The target was a carboxypeptidase regulatory-like domain-containing protein from Planctomycetota.

Target sequence: MTLTRRAAVAALFVLTCSALSCGGPKRKPTYPTEGTLLLAGKPVGGVTVFLYSTDANETEPTHPFATTNPDGTFSLTTSAQNDGAPAGEYIVTLLYEPLDSPLARAKGKPPTFDKKYSDPKTSPLRAKIENKPKNTLDPFDVR

Starting minibinder sequence: SEDDEGLTDEEVYERDKNLKDTYYRNLNFVLQEKGLVISMKKQKKLLRKFEKRYGKEAKKASDEELREMWREILQ

This is the structural model for those sequences.
Amino acid sequence: MTLTRRAAVAALFVLTCSALSCGGPKRKPTYPTEGTLLLAGKPVGGVTVFLYSTDANETEPTHPFATTNPDGTFSLTTSAQNDGAPAGEYIVTLLYEPLDSPLARAKGKPPTFDKKYSDPKTSPLRAKIENKPKNTLDPFDVR
Amino acid sequence: SEDDEGLTDEEVYERDKNLKDTYYRNLNFVLQEKGLVISMKKQKKLLRKFEKRYGKEAKKASDEELREMWREILQ
């Protein structure tokens, strides 16, 4: 009855193939998508990247997002971790949200971005995601 | 087998990033379920409210438990 016994048994059964999850909300297919964020040519971590579809007729909106790694790389998530985003064209917005960790806090002053990048009405950043197994976006180098 | 003892700085960063991403992913699931589109500023504000209200409970929660917490926040 203890969690310790249940945890041990669960670990043994993890070796079996998991069944696919069915019955979640309807969602569009997603395509894995990776990118890189640079601030004045240097990688920047802890930045939250949000994507906004440019399709004015969208009836099933999604909120693809990522948080950049310390090397500036990121992988988009829509419904499941690192599943990418639906195919289409997007406006990309950035918000600095440092993680609460020693590595994220070890830096000097936090980086700041031009405010235009935080608003889909003013952001010049764009991403195109295609129906293919892996999308690699051109690096975003912002000031 | 003990939890998380002896993690490097990189492992702590990755854990915290994955936790934040897990919270946003489950918020987005509930927003889709409700047919809502919200601004990035609103998403950030909701995440802060969520973390303040559910704290340590949320760190151990399953995806379905997190979705229920988000449904409560979004009432």
């Amino acid at each position: 009855m203890t969690l310790t016994r249940r945890a041990a048994v669960a670990a043994l059964f993890v070796l079996t193939c998991s069944a696919l999850s069915c019955g979640g909300p309807k969602r569009k297919p997603t395509y894995p998508t990776e990118g890189t964020l640079l601030l004045a040519g240097k990688p920047v971590g802890g930045v939250t990247v949000f994507l906004y579809s440019t399709d004015a007729n969208e009836t099933e909106p999604t909120h693809p997002f990522a948080t950049t790694n310390p090397d500036g790389t990121f992988s988009l998530t829509t419904s499941a971790q690192n599943d990418g985003a639906p195919a289409g064209e997007y406006i990309v917005t950035l918000l600095y949200e440092p993680l609460d960790s020693p590595l994220a806090r070890a830096k000097g002053k936090p980086p700041t971005f031009d405010k235009k990048y935080s608003d889909p009405k003013t952001s010049p950043l764009r991403a195109k995601i295609e129906n293919k197994p892996k999308n690699t976006l051109d690096p975003f180098d912002v000031r | 087998s003990e939890d998380d003892e002896g993690l490097t700085d990189e492992e702590v960063y990755e854990r915290d990033k994955n936790l934040k991403d897990t919270y946003y992913r489950n918020l987005n699931f509930v927003l889709q379920e409700k047919g809502l589109v919200i601004s990035m500023k609103k998403q950030k504000k909701l995440l802060r409210k969520f973390e303040k209200r559910y704290g340590k409970e949320a760190k151990k929660a399953s995806d379905e438990e997190l979705r229920e917490m988000w449904r409560e926040i979004l009432q």

All structures and binding effects here were computed rather than measured, so experiments might show something different.

Trial 1 made D16R in the binder's first helix, where the aspartate had only grazed target L99, D100 and S101. The variant was predicted to bind far better. Arginine lay against target L99 and D100 and hydrogen-bonded to the D100 backbone, so longer reach and a positive charge beside an acidic residue probably both helped. This design became the template, the running best on which further substitutions were made.

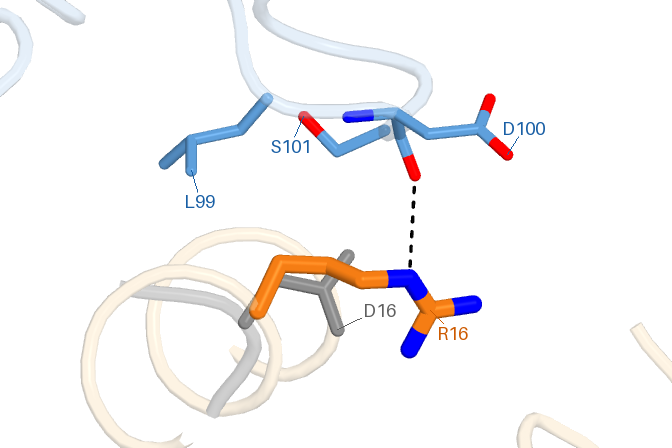
D16R near target L99, D100 and S101, with the old side chain gray, the new one orange and target residues blue. Only one of the repeated predictions is pictured each time, with dashes for its possible hydrogen bonds; some don't hold up in repeat predictions, and the text doesn't count them.

Trial 2 made D21G in the same helix, where the aspartate had touched target F65 and hydrogen-bonded to T67. D21G was expected to weaken binding greatly. The variant could not be placed reliably on the target, but glycine presumably gave up both contacts and may have loosened the helix.

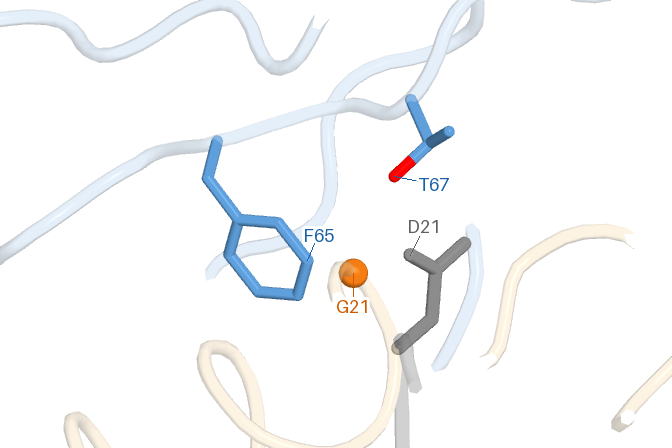
D21G laid onto the template's pose, beside target F65 and T67.

Trial 3 made K20R+F29E in helix 1. Binder K20 had touched target T67 and L99, with a hydrogen bond to T48 and a salt bridge to E97; binder F29 had rested against target R27. With both substitutions, predicted affinity rose, and the pair entered the template. Arginine hydrogen-bonded to the target's E97 backbone, while glutamate formed a salt bridge with its R27. This trial alone could credit neither.

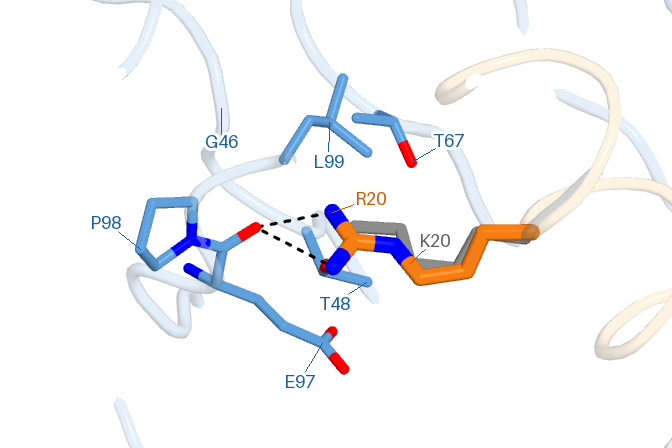
K20R among target T48, T67, E97 and L99.

Trial 4 made K44L+L47F in helix 2. The lysine had contacted target L95 and E97, while the leucine had scarcely reached E97. The variant was predicted to bind worse and was set aside. Both new side chains kept much the same contacts. Losing a positive charge near target E97 may have hurt, though the phenylalanine's bulk could also have mattered.

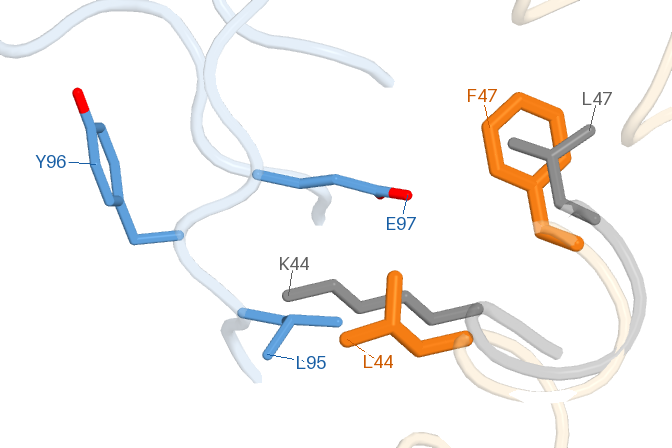
K44L+L47F beside target L95, Y96 and E97.

Trial 5 made Y24F in helix 1, where the tyrosine had touched target F65 and E97 and hydrogen-bonded to the latter. Y24F was expected to weaken binding sharply. Phenylalanine settled against target T48, F50 and F65 but lost E97. Since only a hydroxyl had been removed, its hydrogen bond appeared important, and the template kept tyrosine.

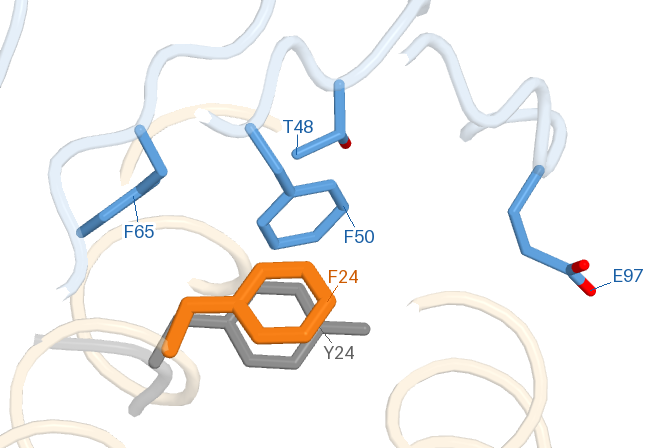
Y24F with target T48, F50, F65 and E97.

Trial 6 made Y13F, at a helix 1 tyrosine that had hydrogen-bonded to the backbone of target G46 and T68 and touched N69, P70, L99 and L103. With Y13F, predicted affinity held about steady, and the template stayed. The ring lost both bonds but kept its packing and added target G45 and S101, suggesting that here the ring mattered more than the hydroxyl.

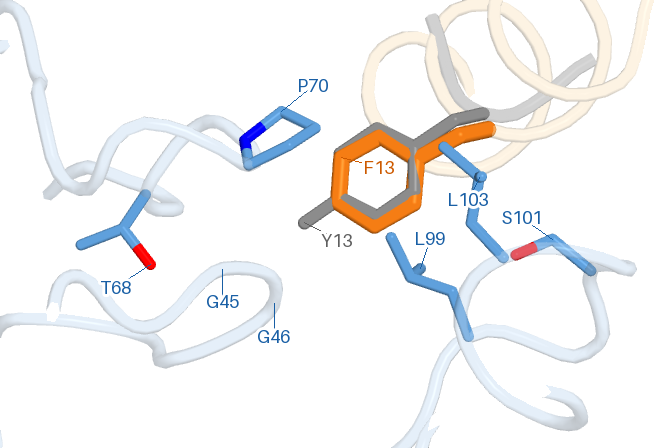
Y13F among target G46, T68, P70, L99 and L103.

Trial 7 made R16Y+Q43F. The arginine had contacted target L99 and D100, and the helix 2 glutamine had touched target F50. The variant was predicted to bind far worse. Tyrosine covered target L99, D100 and S101 without the backbone hydrogen bond, while phenylalanine met target F50 and H63. The lost bond and charge offered one explanation, but either substitution could have contributed.

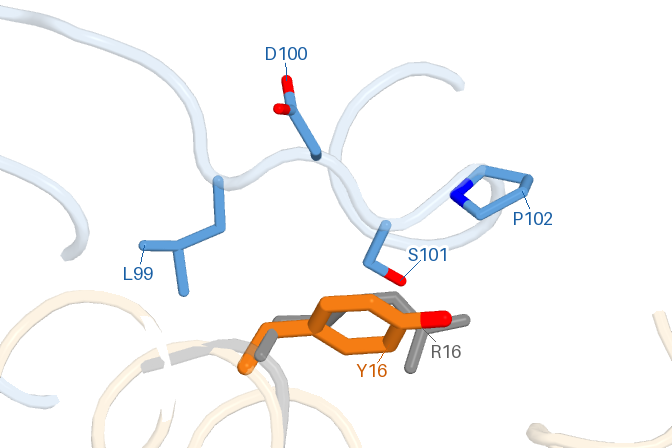
R16Y beside target L99, D100, S101 and P102.

Trial 8 made R16Y+Q32N, replacing the same arginine and a helix 1 glutamine that had skimmed target K26, R27 and P61 through H63. The pair was expected to weaken binding. Asparagine gained a hydrogen bond to target H63, while tyrosine again lacked the bond to target D100. Two losses sharing R16Y cast suspicion on it without isolating it.

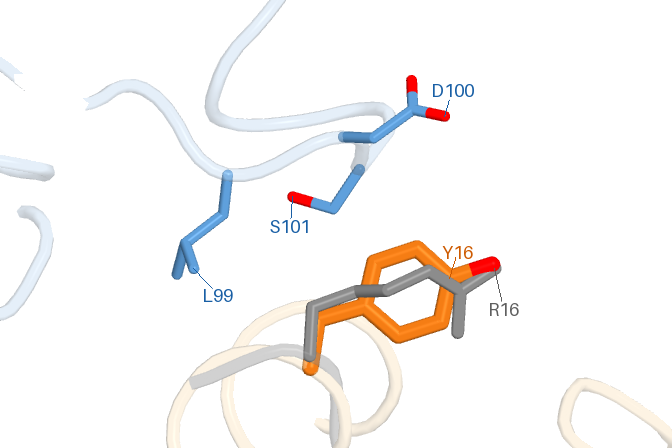
R16Y near target L99, D100 and S101.

Trial 9 made M40P near the start of helix 2, where methionine had lain against target T48, F50, T93, L94 and L95. With M40P, predicted affinity rose, and the substitution joined the template. Proline kept target F50 and T93 and reached Y52 and P120. Its compact ring probably suited this partly aromatic patch, and a helix's first turn generally tolerates proline well.

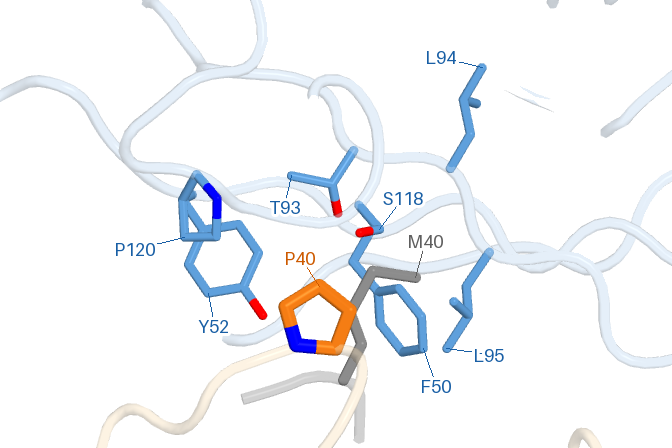
M40P among target F50, Y52, T93, L95 and P120.

Trial 10 made R20K. The arginine had touched target E97 and L99 and hydrogen-bonded to the backbone of E97 and P98. The variant was predicted to bind about equally, so arginine stayed. Lysine instead hydrogen-bonded to target T48 and T67 and formed a salt bridge with E97. Either long cation apparently served, hinting that F29E had supplied the gain in trial 3.

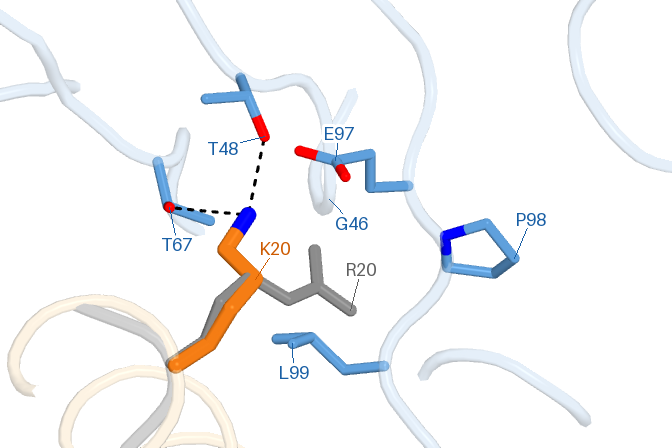
R20K with target T48, T67, E97, P98 and L99.

Trial 11 made R20V+K44F, replacing that arginine and a lysine that now touched target L95 and E97 and hydrogen-bonded to the Y96 backbone. The pair was expected to weaken binding. Valine reached only target L99, and phenylalanine kept the lysine's packing without its bond. Removing two positive, hydrogen-bonding side chains near target E97 was the likely cost, in unknown shares.

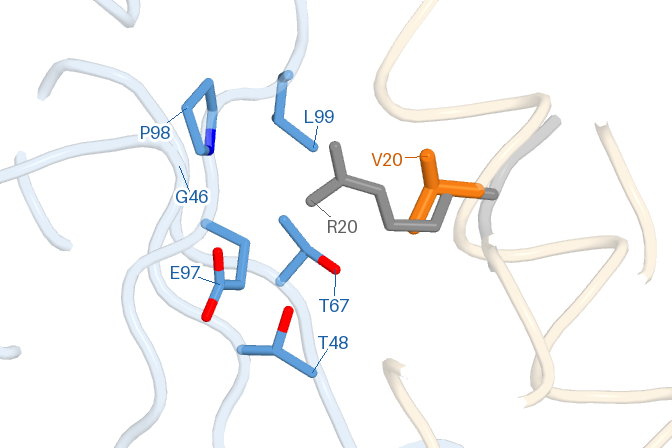
R20V near target E97, P98 and L99.

Trial 12 made K41Y in helix 2, where lysine had only brushed target L95. With K41Y, predicted affinity was essentially unchanged, and it was not carried forward. Tyrosine leaned on target L95 and S118 and hydrogen-bonded to the serine. The contacts did not explain why this brought no gain.

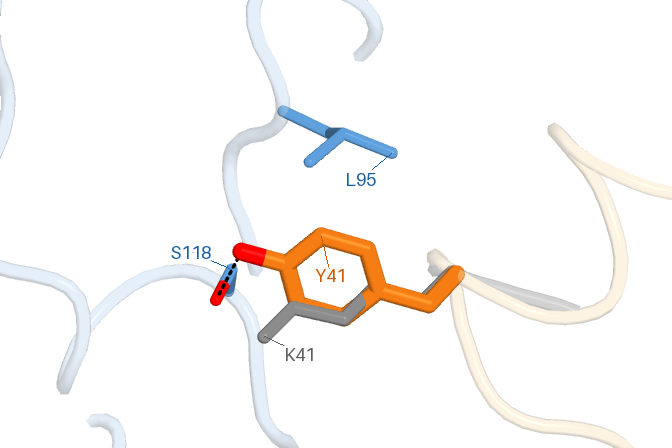
K41Y beside target L95 and S118.

Trial 13 made N28S in helix 1, where asparagine had touched target H63 and hydrogen-bonded to its backbone. The variant was predicted to bind about as well as the template, which was retained. Serine reproduced both interactions, so a smaller polar side chain seemed sufficient.

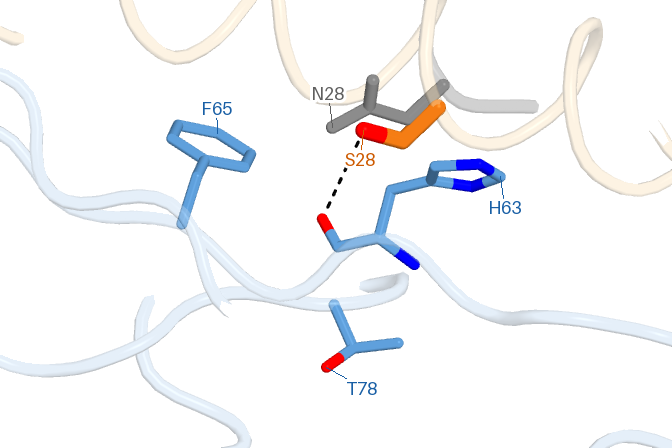
N28S with target H63, F65 and T78.

Trial 14 made D9E+K17Y in helix 1. The aspartate had contacted target P102 and L103, and the lysine target T67. The pair was expected to weaken binding. Tyrosine met target G46, T67, P98 and L99, bonding to the L99 backbone, but glutamate made little contact and binder V12 and Y13 lost interactions. The bulky ring may have displaced this end of the helix.

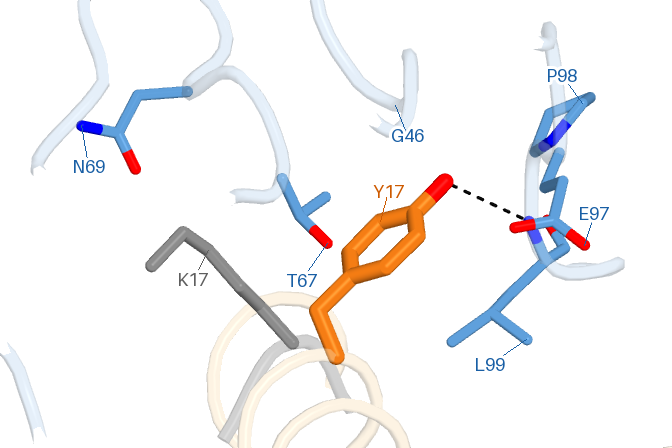
K17Y among target G46, T67, P98 and L99.

Trial 15 made E29Q, at the glutamate paired with target R27. With E29Q, predicted affinity held roughly steady, and glutamate stayed. Glutamine lost the salt bridge and only skirted target T78 and S79. The bridge therefore seemed dispensable, and any benefit of F29E may have come from removing phenylalanine.

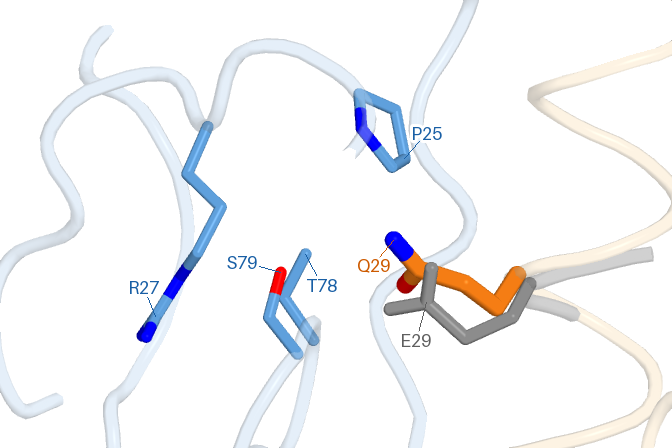
E29Q near target R27, T78 and S79.

Trial 16 made D9E alone, at the aspartate resting against target P102 and L103. The variant was predicted to bind about equally and was not adopted. Glutamate traded that packing for a hydrogen bond to target S101. This pointed to K17Y, alone or in combination, as the likelier problem in trial 14.

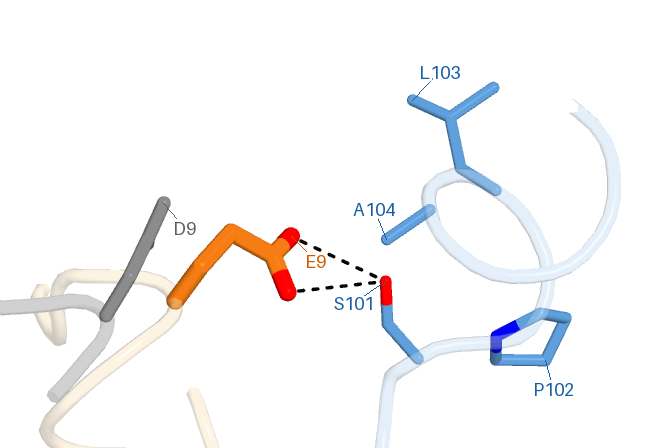
D9E beside target S101, P102 and L103.

The best design overall carried D16R+K20R+F29E+M40P and was predicted to bind far better than the start, with a confidently modelled interface.

Final sequence: SEDDEGLTDEEVYERRKNLRDTYYRNLNEVLQEKGLVISPKKQKKLLRKFEKRYGKEAKKASDEELREMWREILQ

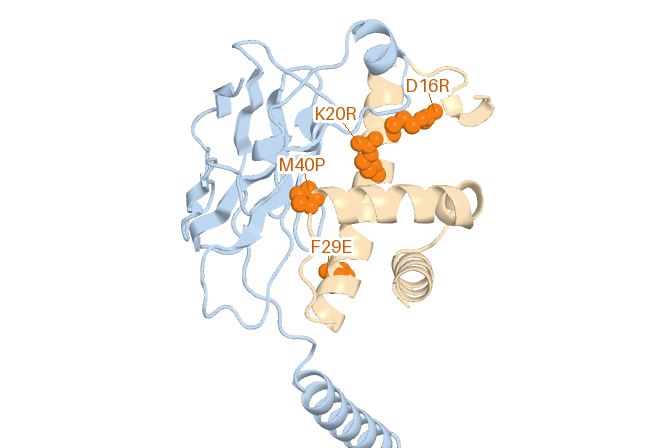
The final complex, with the target pale blue, the binder pale orange and side chains differing from the start as orange spheres.

The predictions favored a binder whose first helix offered arginine at 16 toward target D100, aspartate at 21 toward target F65 and T67, and tyrosine at 24 to hydrogen-bond with target E97. In helix 2 they favored proline at 40, against target F50 and Y52. The binder did comparably with tyrosine or phenylalanine at 13, arginine or lysine at 20, asparagine or serine at 28, and glutamate or glutamine at 29. The clearest things to avoid were aspartate at 16, glycine at 21 and phenylalanine at 24. Less certainly, because they appeared only in pairs, the predictions disfavored tyrosine at binder positions 16 and 17, and hydrophobic replacements for the positive side chains at 20 and 44.